Q: The target is the bacterial ribonuclease VapC, with this sequence: MLDTNIASDLIRNPGGRAAGHLANRGVAGICISIMTAAELRYGAERRNSRRLSLEVDGFLARIEVMPFDQPADAAYGRLRAALTAAGTPIGPIGCLIAAHALALQARLVTDNVREFSRAPGLMIENWLA

The starting design is a 63-residue minibinder: EEVVELNDLTDEEAMEAAVRTYIEVEGGTNPEILELLATDPGFARFYLFLPVIAGNEIRVRRQ

Modelled complex:
């Protein structure tokens, strides 16, 4: 599962390091959360960029967008409670994405290793290292 | 006709290849997308990257 930072980098830098990882691996077995798709669309709307909206459309048409369904709701509840109890919260959208990856037993691809490493049991890759 | 890497394309080559790929591989008909592919090299390079991740090659005519 790609996080929002990695997905955004793929759109901005199609010749970059993260794009190289995806091109070598292909799209088979690669997905994003509906939460990431929502953030990409917000980014295009906030910038008032028709060009970026078309790029986001093209990207989302070619990658699997996973719905946030059961058991991701239960995974979110457990994850947020654990992070709150530990005094190590992560951002609200990041927490939803991490819980989604955990529920799907998917590895999360992110450059925000410090934040996401707080999530117990989350497997992480960094395509921008 | 040559097979090339995305990073080896000139701006003109990227735009031409992107228009051809969008029509021939993606079956695309959106005139707004076609205009951007033909006039915006950055948009063209991103749209070429999309079929590359599906396993397609980039081909250009070099004289």
């Amino acid at each position: 599962m790609l996080d929002t930072n990695i997905a955004s980098d793929l759109i901005r830098n199609p010749g970059g390091r993260a794009a190289g990882h995806l091109a070598n691996r292909g799209v088979a077995g690669i997905c994003i959360s509906i939460m990431t798709a929502a953030e990409l669309r917000y980014g295009a709307e906030r910038r008032n960029s028709r060009r970026l909206s078309l790029e986001v459309d093209g990207f989302l048409a070619r990658i699997e967008v996973m719905p946030f369904d059961q058991p991701a709701d239960a995974a979110y509840g457990r994850l947020r409670a654990a992070l709150t109890a530990a005094g190590t919260p992560i951002g609200p959208i990041g927490c939803l994405i991490a819980a989604h990856a955990l529920a799907l037993q998917a590895r999360l691809v992110t450059d925000n290793v410090r934040e996401f490493s707080r999530a117990p049991g989350l497997m992480i890759e960094n395509w921008l290292a | 006709e040559e097979v090339v890497e995305l990073n080896d394309l000139t701006d003109e080559e990227a735009m031409e290849a992107a228009v051809r790929t969008y029509i021939e591989v993606e079956g695309g008909t959106n005139p707004e997308i076609l205009e951007l592919l033909a006039t915006d090299p950055g948009f063209a390079r991103f749209y070429l990257f999309l079929p590359v991740i599906a396993g397609n090659e980039i081909r250009v005519r070099r004289q």

What is the site like?

A: Target helices supply the hydrophobic L10, I11, A19, L22, A23, L54 and F59, the charged R50, R51, E55 and R62, and the small G58. Target loops add P14, G15, G26 and V27. The binder meets this surface mainly with its third helix. All structures and binding outcomes here come from computation, not measurement. Each mutant is compared with the baseline, the best design so far, and changes always refer to the binder.

Q: How does L6H/E26D/F43V fare?

A: The modelled interaction gets much weaker, and the mutant has no reliable pose. In the baseline, loop residue L6 rests on target P14, E26 in the first helix forms a salt bridge with target R62, and F43 in the third covers target R51, L54 and E55. Aspartate and valine both have less reach, which may cost those contacts.

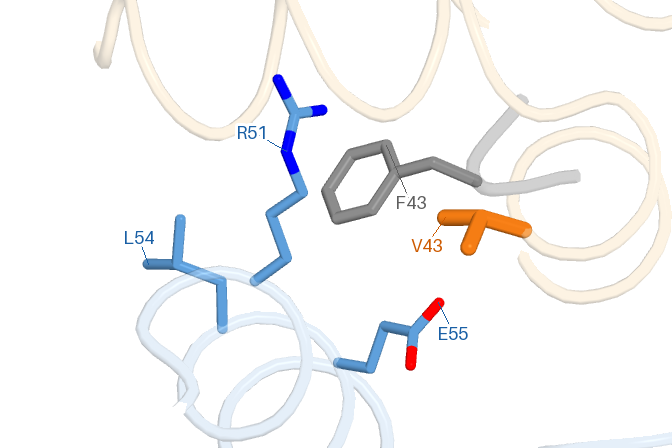
F43V beside target R51, L54 and E55, with the old side chain gray, the new one orange and target residues blue, as in every close-up. In every panel, a dashed line is a polar contact in that particular model; some don't hold up in repeat predictions, and the text doesn't count them.

Q: What about G42W/F49I?

A: It is far inferior by the score, with its placement uncertain. Both changes lie in the third helix, where G42 only grazes target R51 and F49 lies against target P14 and A19. Tryptophan may crowd the interface, and isoleucine lacks the flat ring that suits a proline.

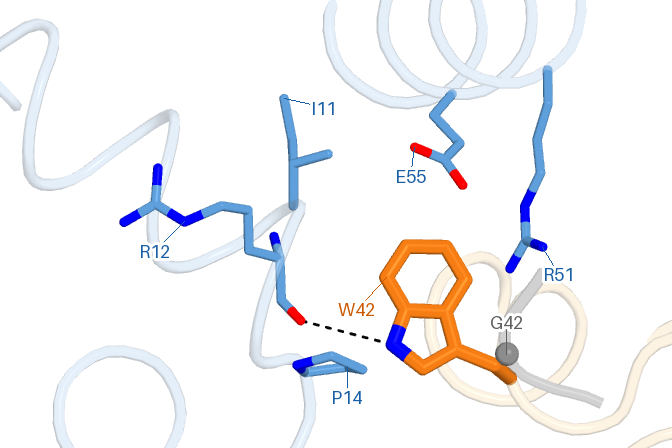
G42W with target I11, R12, P14, R51 and E55.

Q: And E32H/I33K/D40N?

A: This is predicted to be highly damaging, and no dependable complex emerges. E32 in the second helix pairs with target R50, and D40 in the following loop with target R51; both changes remove a negative charge. I33K puts a positive charge where a hydrocarbon meets target L54, probably a poor fit near these arginines.

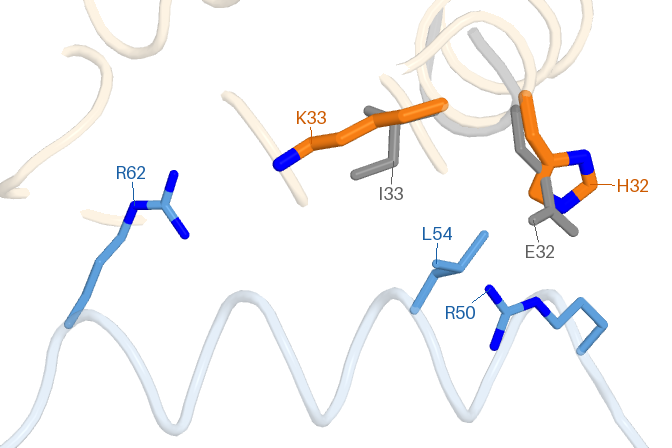
E32H and I33K, overlaid on the baseline's pose, with target R50, L54 and R62.

Q: What does F46M/Y47W/L50A do?

A: It is expected to be a weaker binder, and its pose is unresolved. Along the third helix, F46 nestles among target I11, P14, E55 and F59, Y47 hydrogen-bonds to the backbone of target L54, and L50 contacts target G58, F59 and R62. Losing a ring, a hydroxyl and most of a leucine could each contribute.

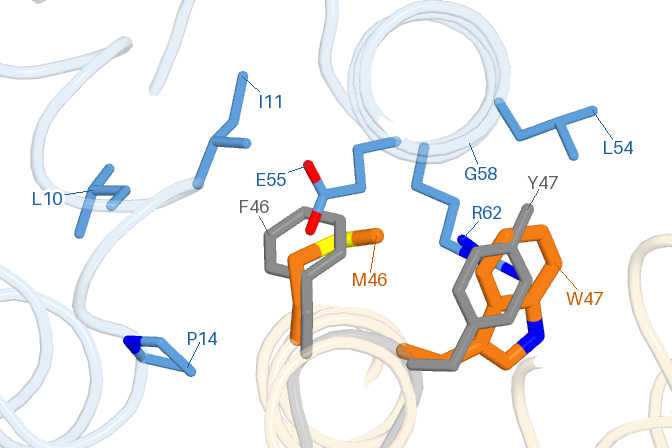
F46M and Y47W with target L10, I11, P14, L54, E55, G58 and R62.

Q: How about N7S/G42S?

A: The score puts it far below the baseline, without a trustworthy pose. Loop residue N7 hydrogen-bonds to the backbone of target G15, which the shorter serine may not reach. Binder position 42 might have little room even for serine, though neither mutant there isolates that change.

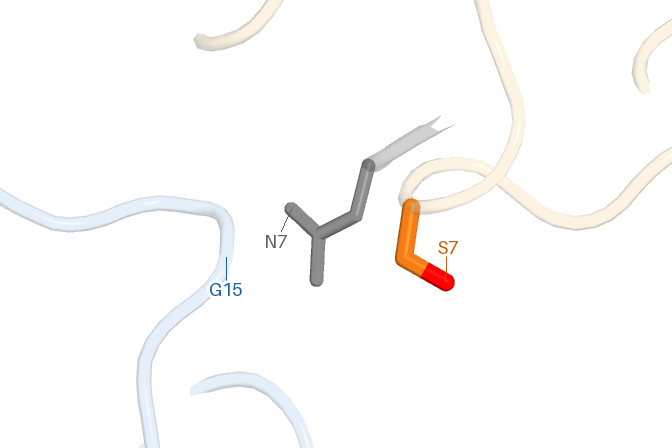
N7S beside target G15.

Q: What happens with L6H/F46H/F49Y?

A: The modelled interaction weakens sharply, leaving the binding mode unclear. Binder L6, F46 and F49 all surround target P14, and each replacement adds polar atoms. Burying those against hydrocarbon without hydrogen-bond partners is a plausible penalty.

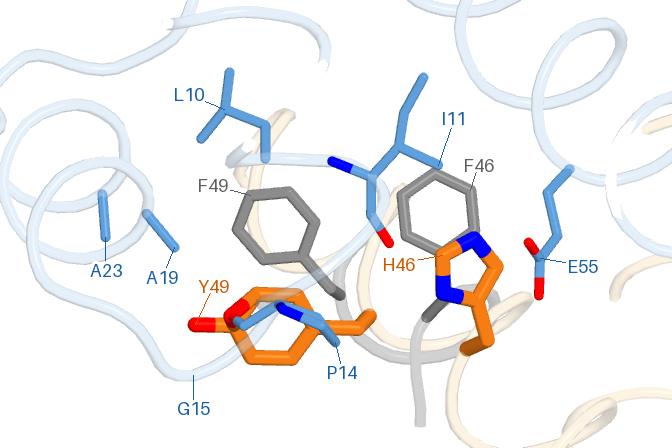
F46H and F49Y with target L10, I11, P14, G15, A19, A23 and E55.

Q: And E26V/F49M/L50M?

A: It is inferior by the score and cannot be placed with confidence. Valine cannot keep E26's salt bridge to target R62. The methionines remain hydrophobic, but their flexible chains may fit less snugly than F49 does on target P14 and A19, or L50 on target F59.

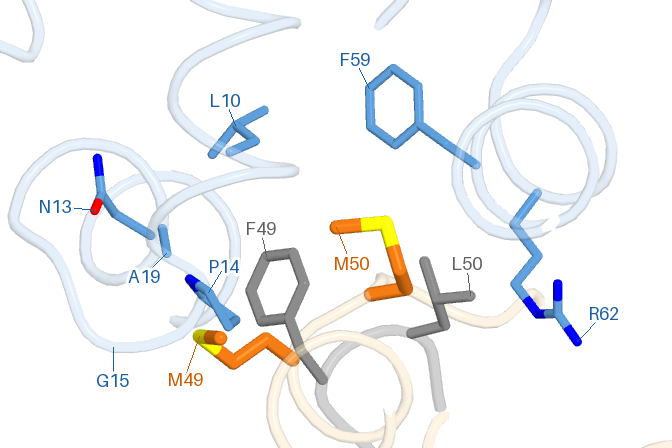
L50M and F49M, overlaid on the baseline's pose, with target L10, N13, P14, G15, A19, F59 and R62.

Q: What is the result for R45F/A54E?

A: The pair is predicted to be very damaging, with no convincing pose. Both sit in the third helix, where R45 only brushes target P14 and A54 has no lasting target contact. The contacts do not explain so large a loss.

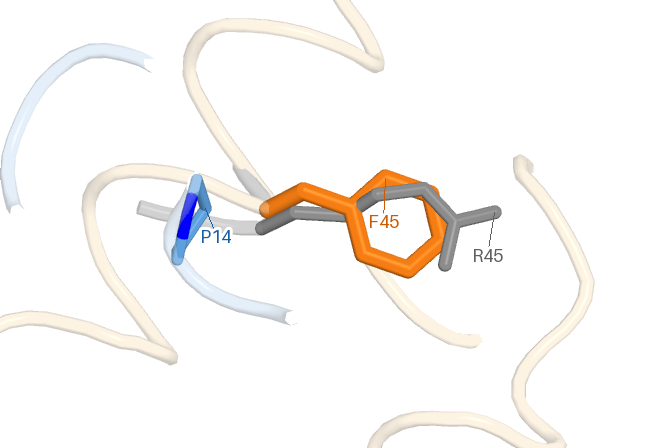
R45F, overlaid on the baseline's pose, beside target P14.

Q: How does D40Q/F43M compare?

A: A much weaker binder is expected, and where it sits is uncertain. Glutamine lacks the charge that pairs D40 with target R51, while methionine replaces the ring spanning target R51, L54 and E55. Both changes may loosen the hold around the same arginine.

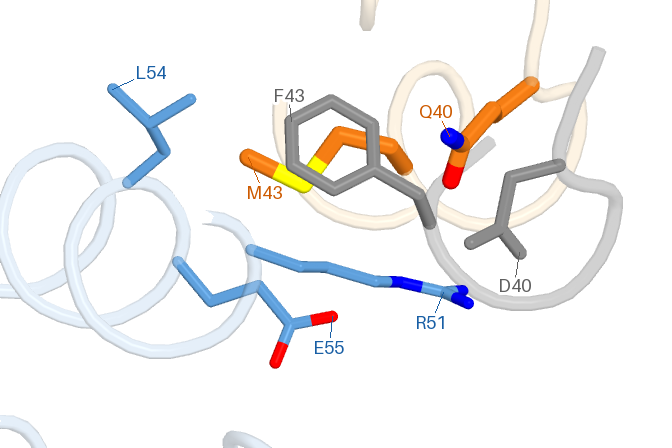
F43M and D40Q with target R51, L54 and E55.

Q: What about L36A/I53A?

A: The modelled interaction gets weaker, and the pose is unreliable. L36 in the second helix only skims target R51 and L54. I53 in the third fits against target L22 and V27, with a backbone hydrogen bond to the latter. Alanine could keep that bond in principle, but offers far less hydrophobic surface.

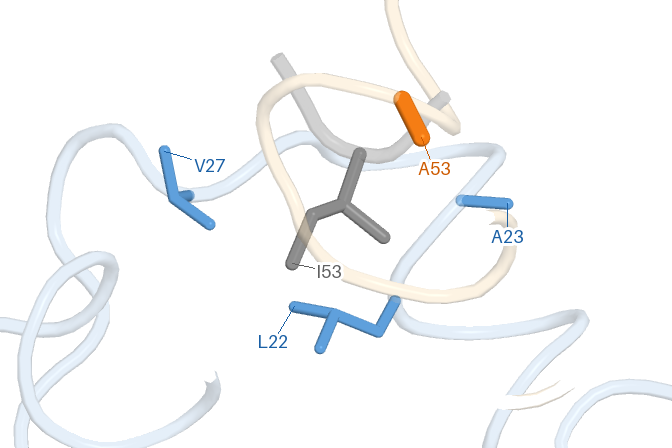
I53A, overlaid on the baseline's pose, with target L22, A23 and V27.

Q: And E12A/V19R/A54E?

A: This is predicted to be advantageous and becomes the baseline. Positions 12 and 19, in the first helix, make no persistent target contact before or after. The new E54 forms a salt bridge with target R62. Binder L36 also settles onto target R51 and F49 onto target L10, while E32 leaves target L54. The bridge is a plausible cause, but A54E also appears in the unfavorable R45F/A54E, so its effect may depend on the accompanying changes.

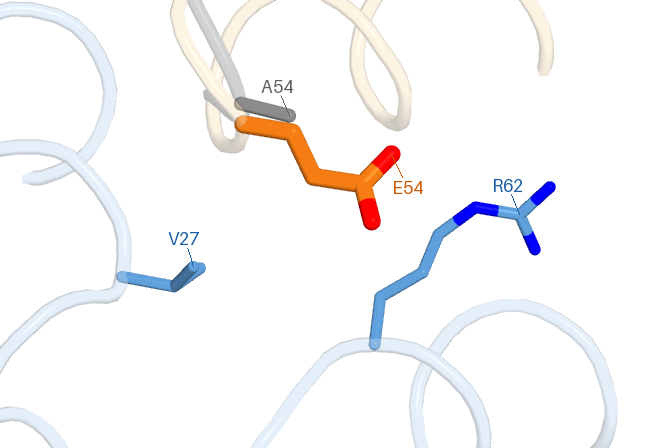
A54E with target V27 and R62.

Q: What does L6Y/E26Q/F46H do?

A: It is greatly inferior by the score, with no well-defined pose. Tyrosine puts a bulkier group where L6 meets target P14, glutamine removes E26's charge opposite target R62, and histidine makes position 46 more polar. Both mutants carrying F46H fare badly, consistent with a need for hydrophobicity there.

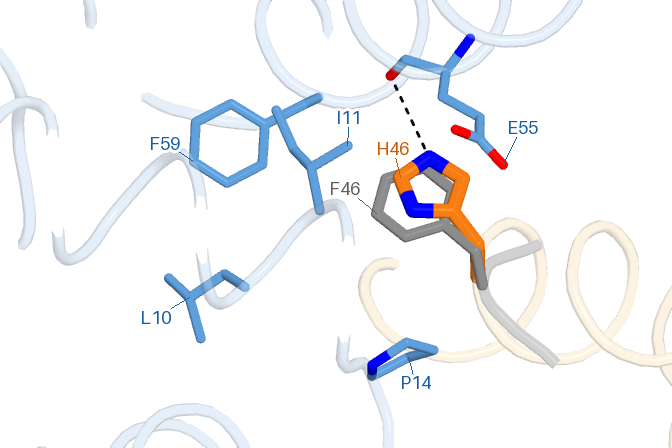
F46H with target L10, I11, P14, E55 and F59.

Q: How about P51Q/N56Q?

A: It is expected to be a much stronger binder, and both changes carry forward. Neither original residue has a stable target contact. Q51 now just brushes target R62, loop residue Q56 stays clear, and binder L50 regains contact with target F59. That hardly explains the size of the gain. Proline lacks a backbone amide hydrogen, so replacing it may steady the third helix, although the two changes are not separated.

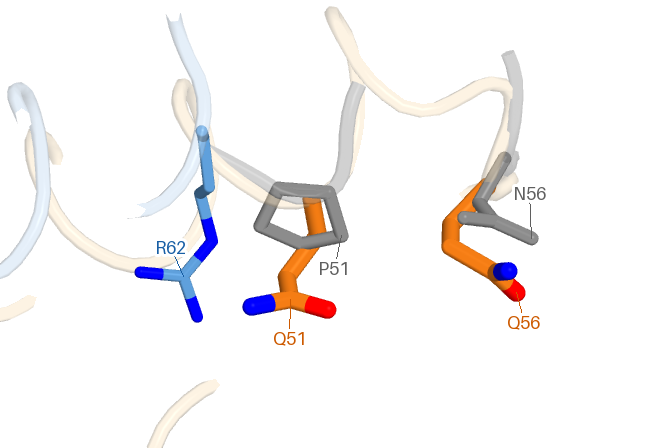
P51Q and N56Q with target R62.

Q: What happens with T21V/L36F?

A: The modelled interaction gets stronger, making this the new baseline. Position 21 in the first helix has no steady target contact with either side chain. Where L36 rests only on target R51, F36 spreads across target R50, R51 and L54, and binder E32 gives up its packing against target R50. An aromatic ring suits both leucine and the long arginine side chains, so it probably helps, though T21V may contribute through the fold.

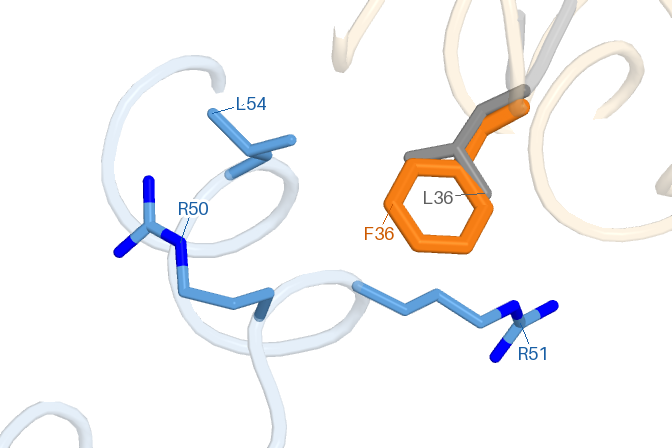
L36F with target R50, R51 and L54.

Q: And F43Q/Y47T?

A: The prediction is severe damage, with the pose in doubt. In this baseline, F43 lies on target L54 and E55, while Y47 only grazes target R62. Polar glutamine is probably a poor cover for the leucine, and β-branched threonine may unsettle the third helix.

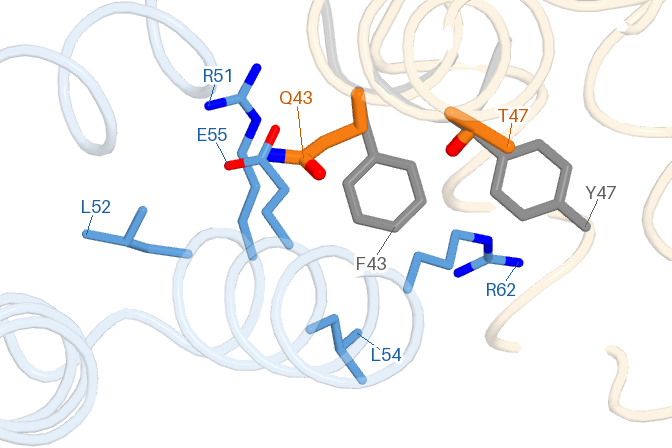
F43Q and Y47T, overlaid on the baseline's pose, with target R51, L52, L54, E55 and R62.

Q: How does F36H/F43L fare?

A: It is far inferior by the score. H36 loses target R50 and R51 and barely reaches target L54, while L43 keeps target E55 but loses target L54. Binder I33 also comes off target L54, and F46 off target L10. The smaller side chains appear to leave target L54 poorly covered.

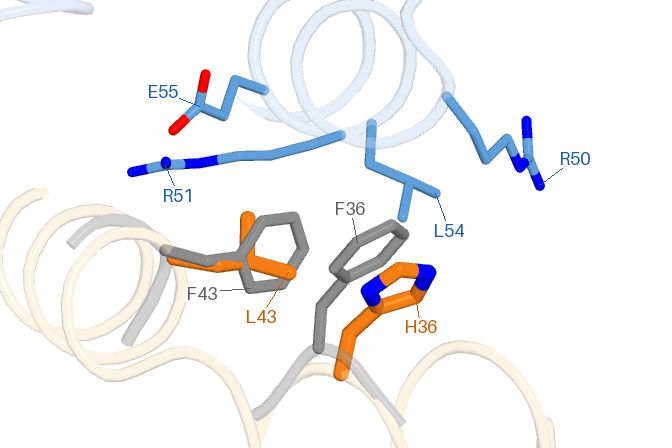
F43L and F36H with target R50, R51, L54 and E55.

Q: Which design is best overall?

A: The one carrying E12A/V19R/T21V/L36F/P51Q/A54E/N56Q. It is far superior to the start by the score, and its interface is predicted with confidence. Its sequence is: EEVVELNDLTDAEAMEAARRVYIEVEGGTNPEILEFLATDPGFARFYLFLQVIEGQEIRVRRQ

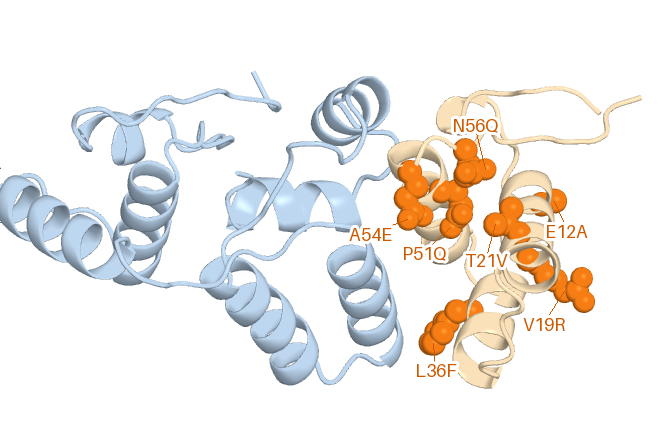
The whole final complex, with the target pale blue, the binder pale orange and side chains that differ from the start as orange spheres.

Q: What does this target want from a binder?

A: The predictions favor a hydrophobic face on the third helix: F46 and F49 around target L10 and P14, L50 on target F59, V52 on target A23, and I53 on target L22 and V27. Binder I33, F36 and F43 cover target L54, with phenylalanine preferred at the latter two positions. Loop residues L6 and N7 supply packing on target P14 and a hydrogen bond to target G15.

Around that core, they favor acids facing the target's arginines: E32 for R50, D40 for R51, and E26 and E54 for R62. They also favor keeping binder G42 and leaving proline out of position 51.

They disfavor neutralizing those acids, shrinking the hydrophobic contacts, or replacing the phenylalanines with polar or flexible side chains. Every mutant combines changes, so these preferences are inferred from patterns rather than established residue by residue.